Q: The target is a bacterial peptidyl-prolyl cis-trans isomerase: MSVATKGSTVKVHYTGKLKDGTVFDSSENREPLQFTVGDGNMIKGFDTAVSGMEVGQDKSITIPCAEAYGDKRDDMMIDVPVEQVPADIKPEVGMDLSIQNQQGQPVPVKVVHVDEQKITLDANHPLAGEDLVFDIKLVEVG

The starting nanobody, numbered sequentially, is: QVQLQESGGGLVQAGGSLRLSCAASGNFNSNLGMGWYRQAPGKEREFVAAISGDGSPNYADSVKGRFTISRDNAKNTVYLQMNSLKPEDTAVYYCASPLSGYWGQGTQVTVSS

Here is the predicted structure of the unmutated complex.
């Protein structure tokens, strides 16, 4: 009996879908994905779902957004006074921009509000608030 | 840590072609699939194409026959060849590996009439 546990190298087949059924990734008709359970290379919800599976087991799961790309957060809304907006930018609601975090790394944002005093930028990950659906089959524990 | 970096976007006339690249840096697991997603202004993000580590492609119906995804495993780079472009293809295109949780910042593709 072979059961996937933390530290196990496993091979799985999977199909990943958004809630509306849109497939975003699949191993169907190709080699199973190989990874080590608990090594941090997979999103938390997928890693957790594989842990404890037996070889040959099929599982269909919904990974809640908290265990995928995260919840949408109100504290990821950033107000910028209009006088701090570069003069060559004419902000409009729906516009995609990039800002730098404190480490100097670019962060994508979307303009969600514009008025005479400020613009409001949404810095949430584009898939924040999205649950991910996976069909998983554990093929091998190595 | 891993970063995904898109390149190759731009302005092109309808019927034209563009080739997008997505380079993965750091300790990226080359056995993972990578794919392309796009988001037009005011619309939901939609799947475009994905390719597994062994090179097997998958396409959304809206781009099948016009777009080709490929990868160079030695460079950890995925390419999206976009032919016969239409104004409806105008969007920000994001490279992502959803199972690992990494995604790029996006590159703008604009298709003019």
């Amino acid at each position: 009996m072979s059961v996937a546990t933390k530290g196990s190298t496993v091979k799985v087949h999977y199909t990943g879908k958004l809630k509306d059924g849109t497939v975003f990734d699949s191993s169907e008709n190709r080699e199973p994905l190989q990874f080590t359970v608990g090594d941090g290379n997979m999103i938390k919800g997928f890693d957790t779902a594989v842990s404890g599976m037996e070889v040959g087991q099929d599982k269909s799961i919904t990974i809640p957004c908290a265990e995928a790309y995260g919840d949408k957060r109100d504290d990821m809304m950033i107000d910028v006074p209009v006088e701090q907006v570069p003069a060559d930018i004419k902000p409009e609601v729906g516009m995609d921009l990039s800002i730098q975090n404190q480490q100097g790394q670019p962060v994508p944002v979307k303009v969600v509000h514009v008025d005479e005093q400020k613009i409001t930028l949404d810095a949430n990950h584009p898939l924040a608030g999205e649950d991910l659906v996976f069909d998983i089959k554990l093929v091998e524990v190595g | 840590q891993v970063q995904l970096q898109e390149s190759g976007g731009g302005l092109v006339q309808a019927g034209g072609s563009l080739r997008l690249s997505c380079a993965a840096s750091g300790n990226f697991n080359s056995n993972l699939g990578m794919g392309w997603y796009r988001q037009a202004p005011g619309k939901e993000r939609e799947f475009v194409a994905a390719i597994s580590g062994d090179g097997s492609p998958n396409y959304a119906d809206s781009v099948k026959g016009r777009f080709t995804i490929s990868r160079d495993n030695a460079k950890n780079t995925v390419y999206l060849q976009m032919n016969s472009l239409k104004p409806e293809d105008t969007a920000v295109y994001y490279c992502a590996s959803p199972l690992s949780g990494y995604w790029g910042q996006g590159t703008q593709v604009t298709v003019s009439s």

A: Every structure and outcome here comes from a prediction model's view of the interface, and nothing is measured in a lab.

Q: What does G101Y, in the binder's CDR3, do?

A: It makes a poorer predicted binder. G101 only grazes target I43 and Y69, and with tyrosine there the model cannot place the nanobody reliably. The ring may lack room, or the loop may need glycine's flexibility. The starting sequence remains the working design.

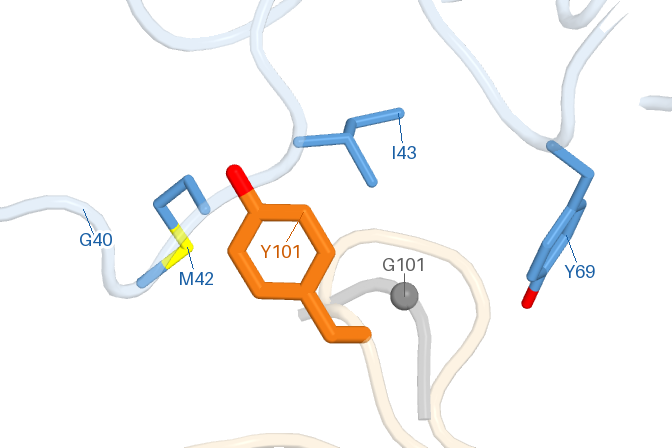
G101Y overlaid on the earlier pose near target G40, M42, I43 and Y69, with the old side chain gray, the new one orange and target residues blue. Dashes in these pictures mark polar contacts in a single prediction; some don't hold up in repeat predictions, and the text doesn't count them.

Q: What about D54S in CDR2, with P98L and S100Q in CDR3?

A: This mutant is more likely to bind, by the model, and becomes the working design. P98 rests on target F24 and Y69, whereas L98 keeps F24 and reaches L127 and L132, a greasy patch suited to leucine. S100 hardly meets the target, but the longer Q100 hydrogen-bonds to its N41 backbone. S54 lies against target R30 as the aspartate does, and binder R45 gains a hydrogen bond to the target's P126 backbone. No single mutation can take the credit.

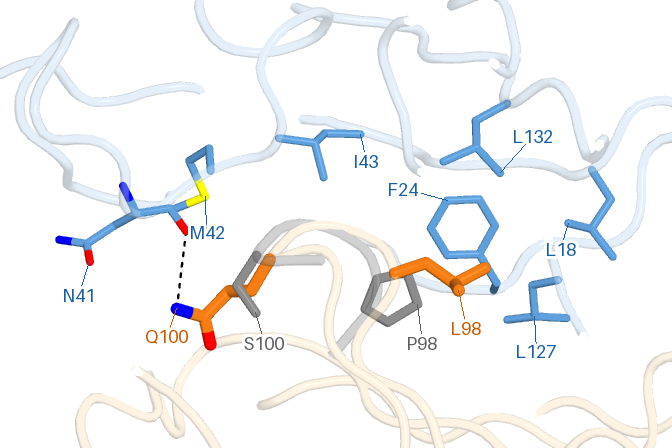
P98L and S100Q with target F24, N41, L127 and L132.

Q: And G53Y, in CDR2?

A: The result is a better predicted binder, so Y53 is carried forward. Glycine only brushes target R30. Tyrosine packs against target Y14, S27, R30 and L33 and hydrogen-bonds to the E31 backbone, while its own backbone bonds to D25 and R30. Binder S52 gains contacts with target D25 and S26, and binder R45 forms a salt bridge with target E130. Filling this space seems to outweigh the hydrogen bonds lost from binder N31 and Q100.

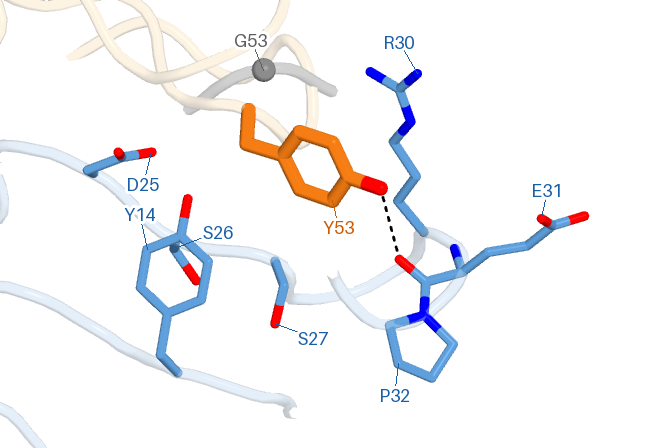
G53Y among target Y14, D25, S27, R30 and E31.

Q: How does L99V in CDR3 fare?

A: By the model, it is far less likely to bind, and L99 stays. The leucine sits in a hydrophobic pocket of target Y14, M42, F46 and F134, with a backbone-to-backbone hydrogen bond to I43. Valine yields no dependable pose. Shorter and branched nearer the backbone, it probably cannot fill the pocket.

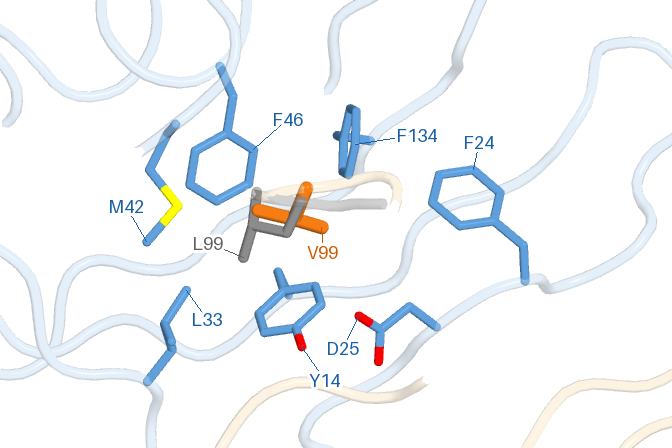
L99V with target Y14, M42, F46 and F134.

Q: What happens with Y53S and L98P together?

A: They give a much poorer predicted binder, and neither is kept. Serine removes the ring lying against target Y14, S27, R30 and L33, while proline replaces the leucine on target F24 and L132. The model finds no convincing placement. Lost packing is a plausible cause, though the two effects cannot be separated.

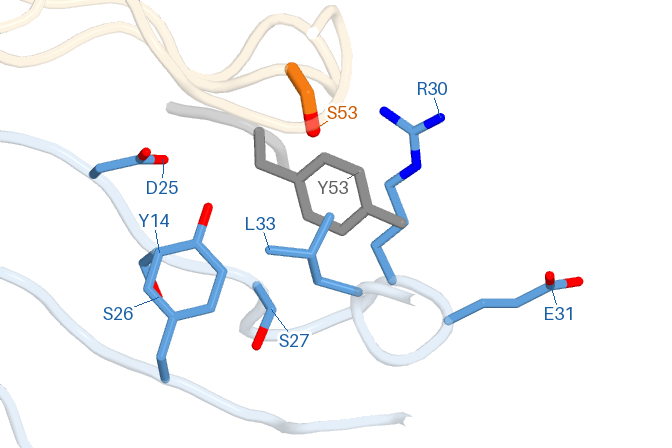
Y53S laid onto the earlier pose, beside target Y14, S27, R30 and L33.

Q: Suppose L32S in CDR1 is combined with Y53G and S54D?

A: Binding becomes far less likely, by the model, so the working design stands. L32 packs against target L33 and M42, but serine just skims Y14 and D25. G53 retains the backbone hydrogen bonds to target D25 and R30 without the ring's packing. Position 54 trades target S26 and S27 for N29 and R30, and binder N31 gains a hydrogen bond to R30. These polar contacts apparently cannot replace the buried nonpolar surface.

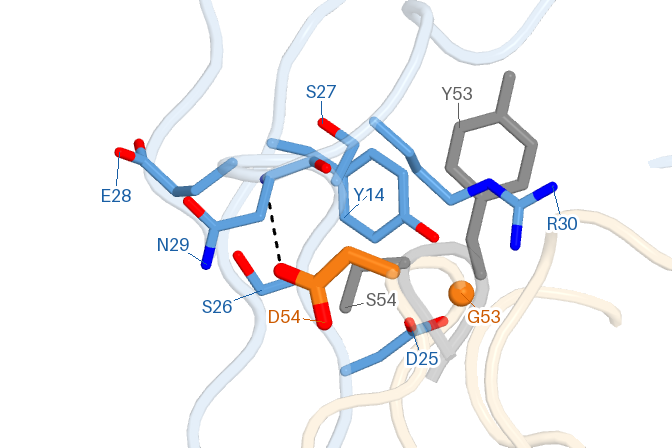
Y53G and S54D near target D25, S26, S27, N29 and R30.

Q: What comes of N29Y in CDR1 with S52T in CDR2?

A: This pair makes a better predicted binder and joins the working design. Binder N29 has no steady contact, while Y29 lies on target L33, F35, N41 and M42, a largely hydrophobic surface that suits a ring. T52 keeps serine's packing on target D25 and S26 but loses the hydrogen bond to S26.

The pose shifts, too. Binder N31 and Q100 regain their hydrogen bonds to target R30 and N41, while binder R45 loses its salt bridge and Y53 gives up target Y14 and D25. The new aromatic contact is a likely source of the gain, but it is not tested apart from S52T.

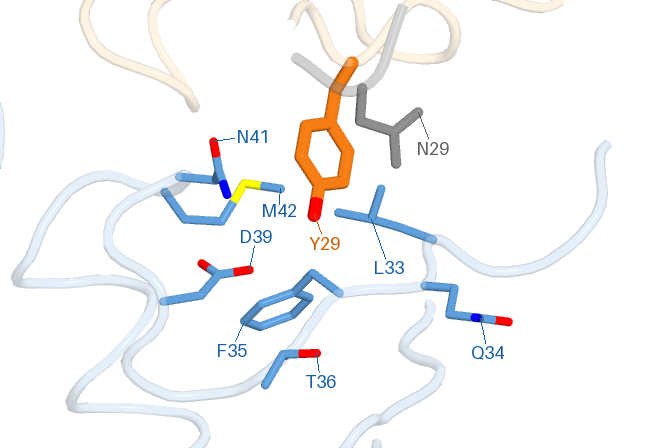
N29Y with target L33, F35, N41 and M42.

Q: What does L99F do?

A: The model rates it far less likely to bind, and it is dropped. Leucine fits among target Y14, M42, F46 and F134, but phenylalanine gives no trustworthy pose. Since the smaller valine also fares badly, the pocket seems to select for shape as well as hydrophobicity, and a rigid ring may be too bulky.

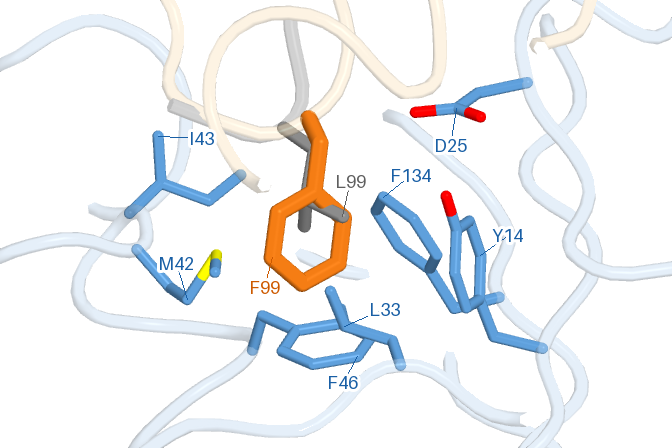
L99F superimposed on the earlier pose, with target Y14, M42, I43, F46 and F134.

Q: And Y29F?

A: It is a poorer predicted binder, so Y29 remains. Phenylalanine still touches target L33, N41 and M42 but loses F35. The pose shifts, costing contacts from binder N31, T52 and Q100, although R45 and W103 each gain one. Tyrosine's hydroxyl may help seat the ring, but no specific hydrogen bond shows up to explain this.

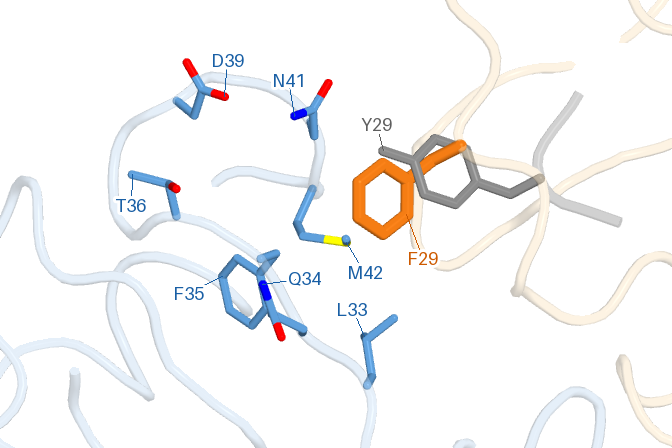
Y29F beside target L33, F35, N41 and M42.

Q: How about L99M?

A: This mutant is less likely to bind, by the model, and leucine is retained. Methionine preserves the backbone bond to target I43 and the packing on Y14, F46 and F134, but exchanges M42 for the polar D25. Binder N31 and T52 lose some packing, while W103 gains target H125. A flexible chain may adapt to the pocket better than valine or phenylalanine, which would explain the milder drop, without matching leucine's fit.

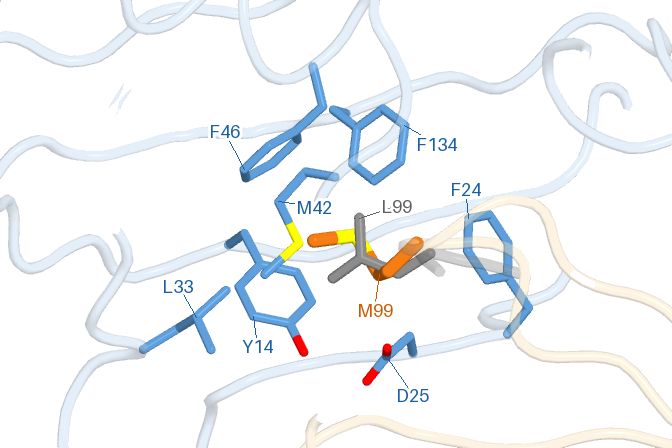
L99M among target Y14, D25, M42, F46 and F134.

Q: What follows from N31E and L32P in CDR1, plus N58D in CDR2?

A: A far poorer predicted binder results, and all three are discarded. In the working design, N31 engages target R30, L32 rests on target L33, and N58 hydrogen-bonds to the target's V23 backbone. The mutant has no reliable placement. Proline could distort the loop, and added negative charge near target D25 could be unfavorable, but the cause is unresolved.

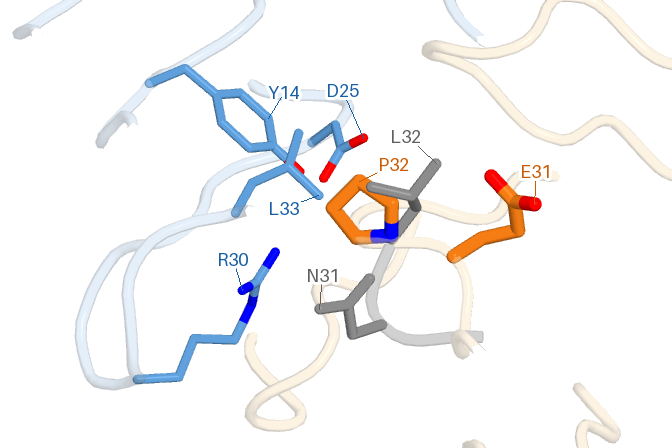
L32P and N31E overlaid on the earlier pose, near target Y14, D25, R30 and L33.

Q: What about L32S with M34G, both in CDR1?

A: By the model, binding is much less likely, and the working design is unchanged. L32 contacts target L33 and M34 lightly touches target F24, but neither replacement holds a steady contact. The pose shifts, and binder Y29 comes away from target L33, F35 and N41. The two original side chains may help support the loop that presents Y29.

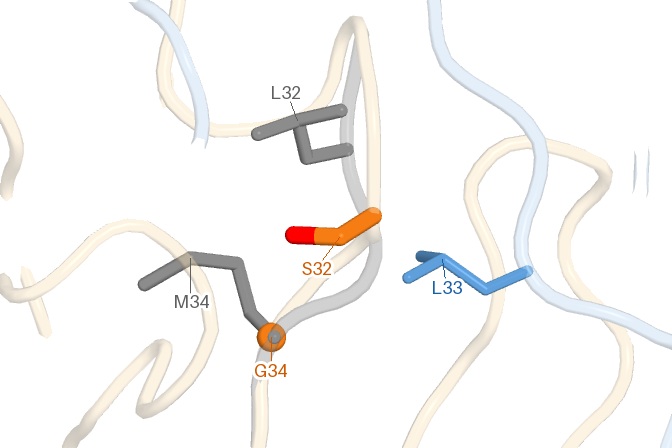
L32S and M34G near target L33, with the old binder laid onto the new pose.

Q: How do Y53W, S54A and L98T fare together?

A: They make a much poorer predicted binder and are not kept. The nanobody docks differently. Position 53 moves from target R30 to Y69 and H125, and position 54 leaves target E28 and N29 for faint contact with A66 and A68. Position 98 abandons target F24 and L132 and merely grazes L33, N41 and M42. With the whole pose changed, these contacts say little about which mutation is responsible.

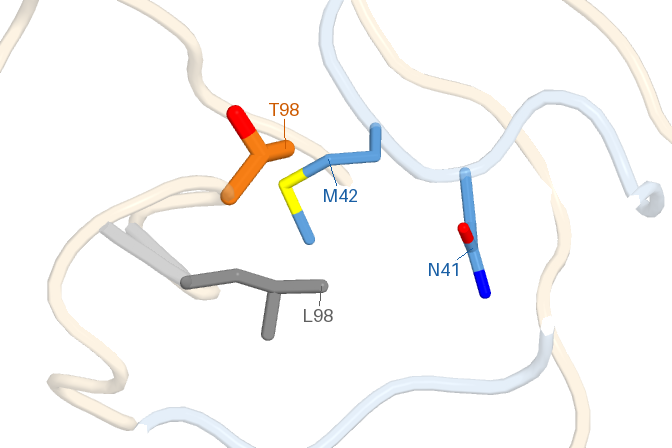
L98T near target N41 and M42, with the old binder overlaid on the new pose.

Q: And L32S with G33V, in CDR1?

A: That mutant is far less likely to bind, by the model, and is set aside. Binder L32 normally touches target L33, and the binder's G33 backbone hydrogen-bonds to target D25. No clear pose survives the change. Valine may crowd this close approach, though losing the leucine could also matter.

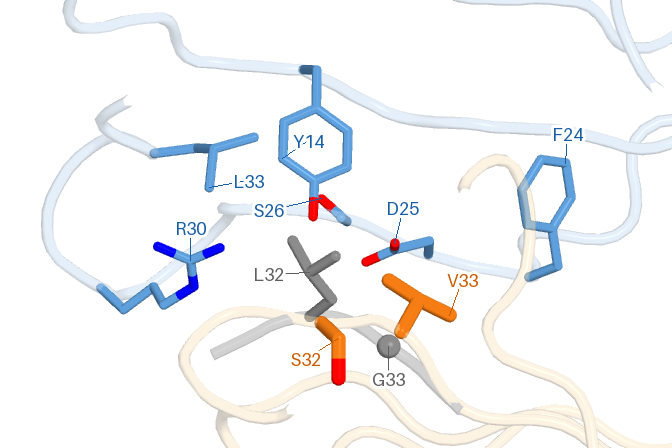
G33V and L32S on the earlier pose, with target Y14, F24, D25 and L33.

Q: What does G33K do?

A: It gives a far poorer predicted binder, so glycine stays. G33 brings the binder's backbone up to target D25, and with lysine the model cannot settle on a placement. A positive charge might seem a good partner for aspartate, but there is probably no room for the side chain.

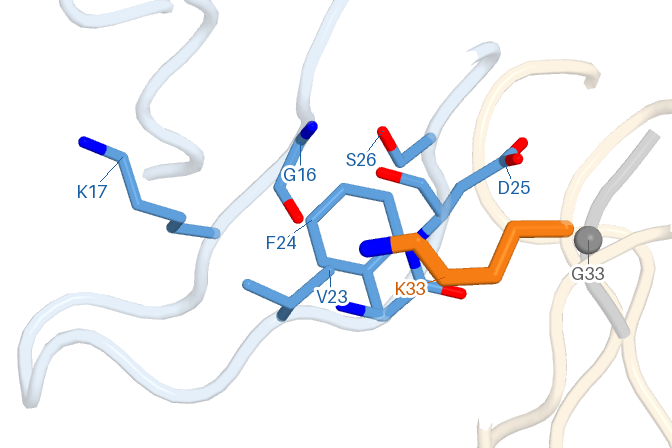
G33K laid onto the earlier pose, beside target V23, F24, D25 and S26.

Q: Which design is best overall?

A: The one carrying N29Y, S52T, G53Y, D54S, P98L and S100Q. It is a far better predicted binder than the start, with a confidently modelled interface.

Its sequence is: QVQLQESGGGLVQAGGSLRLSCAASGNFYSNLGMGWYRQAPGKEREFVAAITYSGSPNYADSVKGRFTISRDNAKNTVYLQMNSLKPEDTAVYYCASLLQGYWGQGTQVTVSS

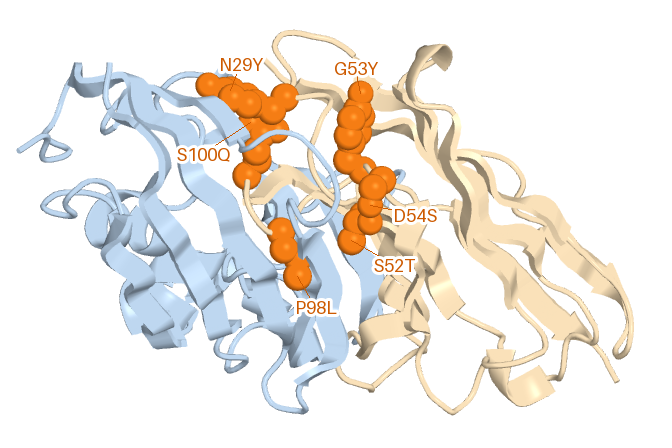
The whole final complex, with the target pale blue, the binder pale orange and side chains that differ from the start as orange spheres.

Q: What does this target want from a binder?

A: The predictions favor well-fitted hydrophobic side chains surrounded by hydrogen bonds involving the backbone. In CDR3, that means leucine at 99 for the target's Y14, M42, F46 and F134 pocket, and probably leucine at 98 against target F24 and L132. They favor tyrosine at binder 29, over target L33, F35, N41 and M42, and at binder 53, against target R30.

Around these, the polar binder residues S54, N58 and Q100 bond to the target backbone at E28, V23 and N41. The binder's framework adds Y37, R45 and W103 on target L127, and F47 on target L18 and T22, though no mutant tests them.

The predictions argue against valine, phenylalanine or methionine at binder 99, removing the hydroxyl from Y29, and putting bulky side chains in place of G33 or G101. They also favor keeping binder L32 on target L33, although its replacements all come with other mutations.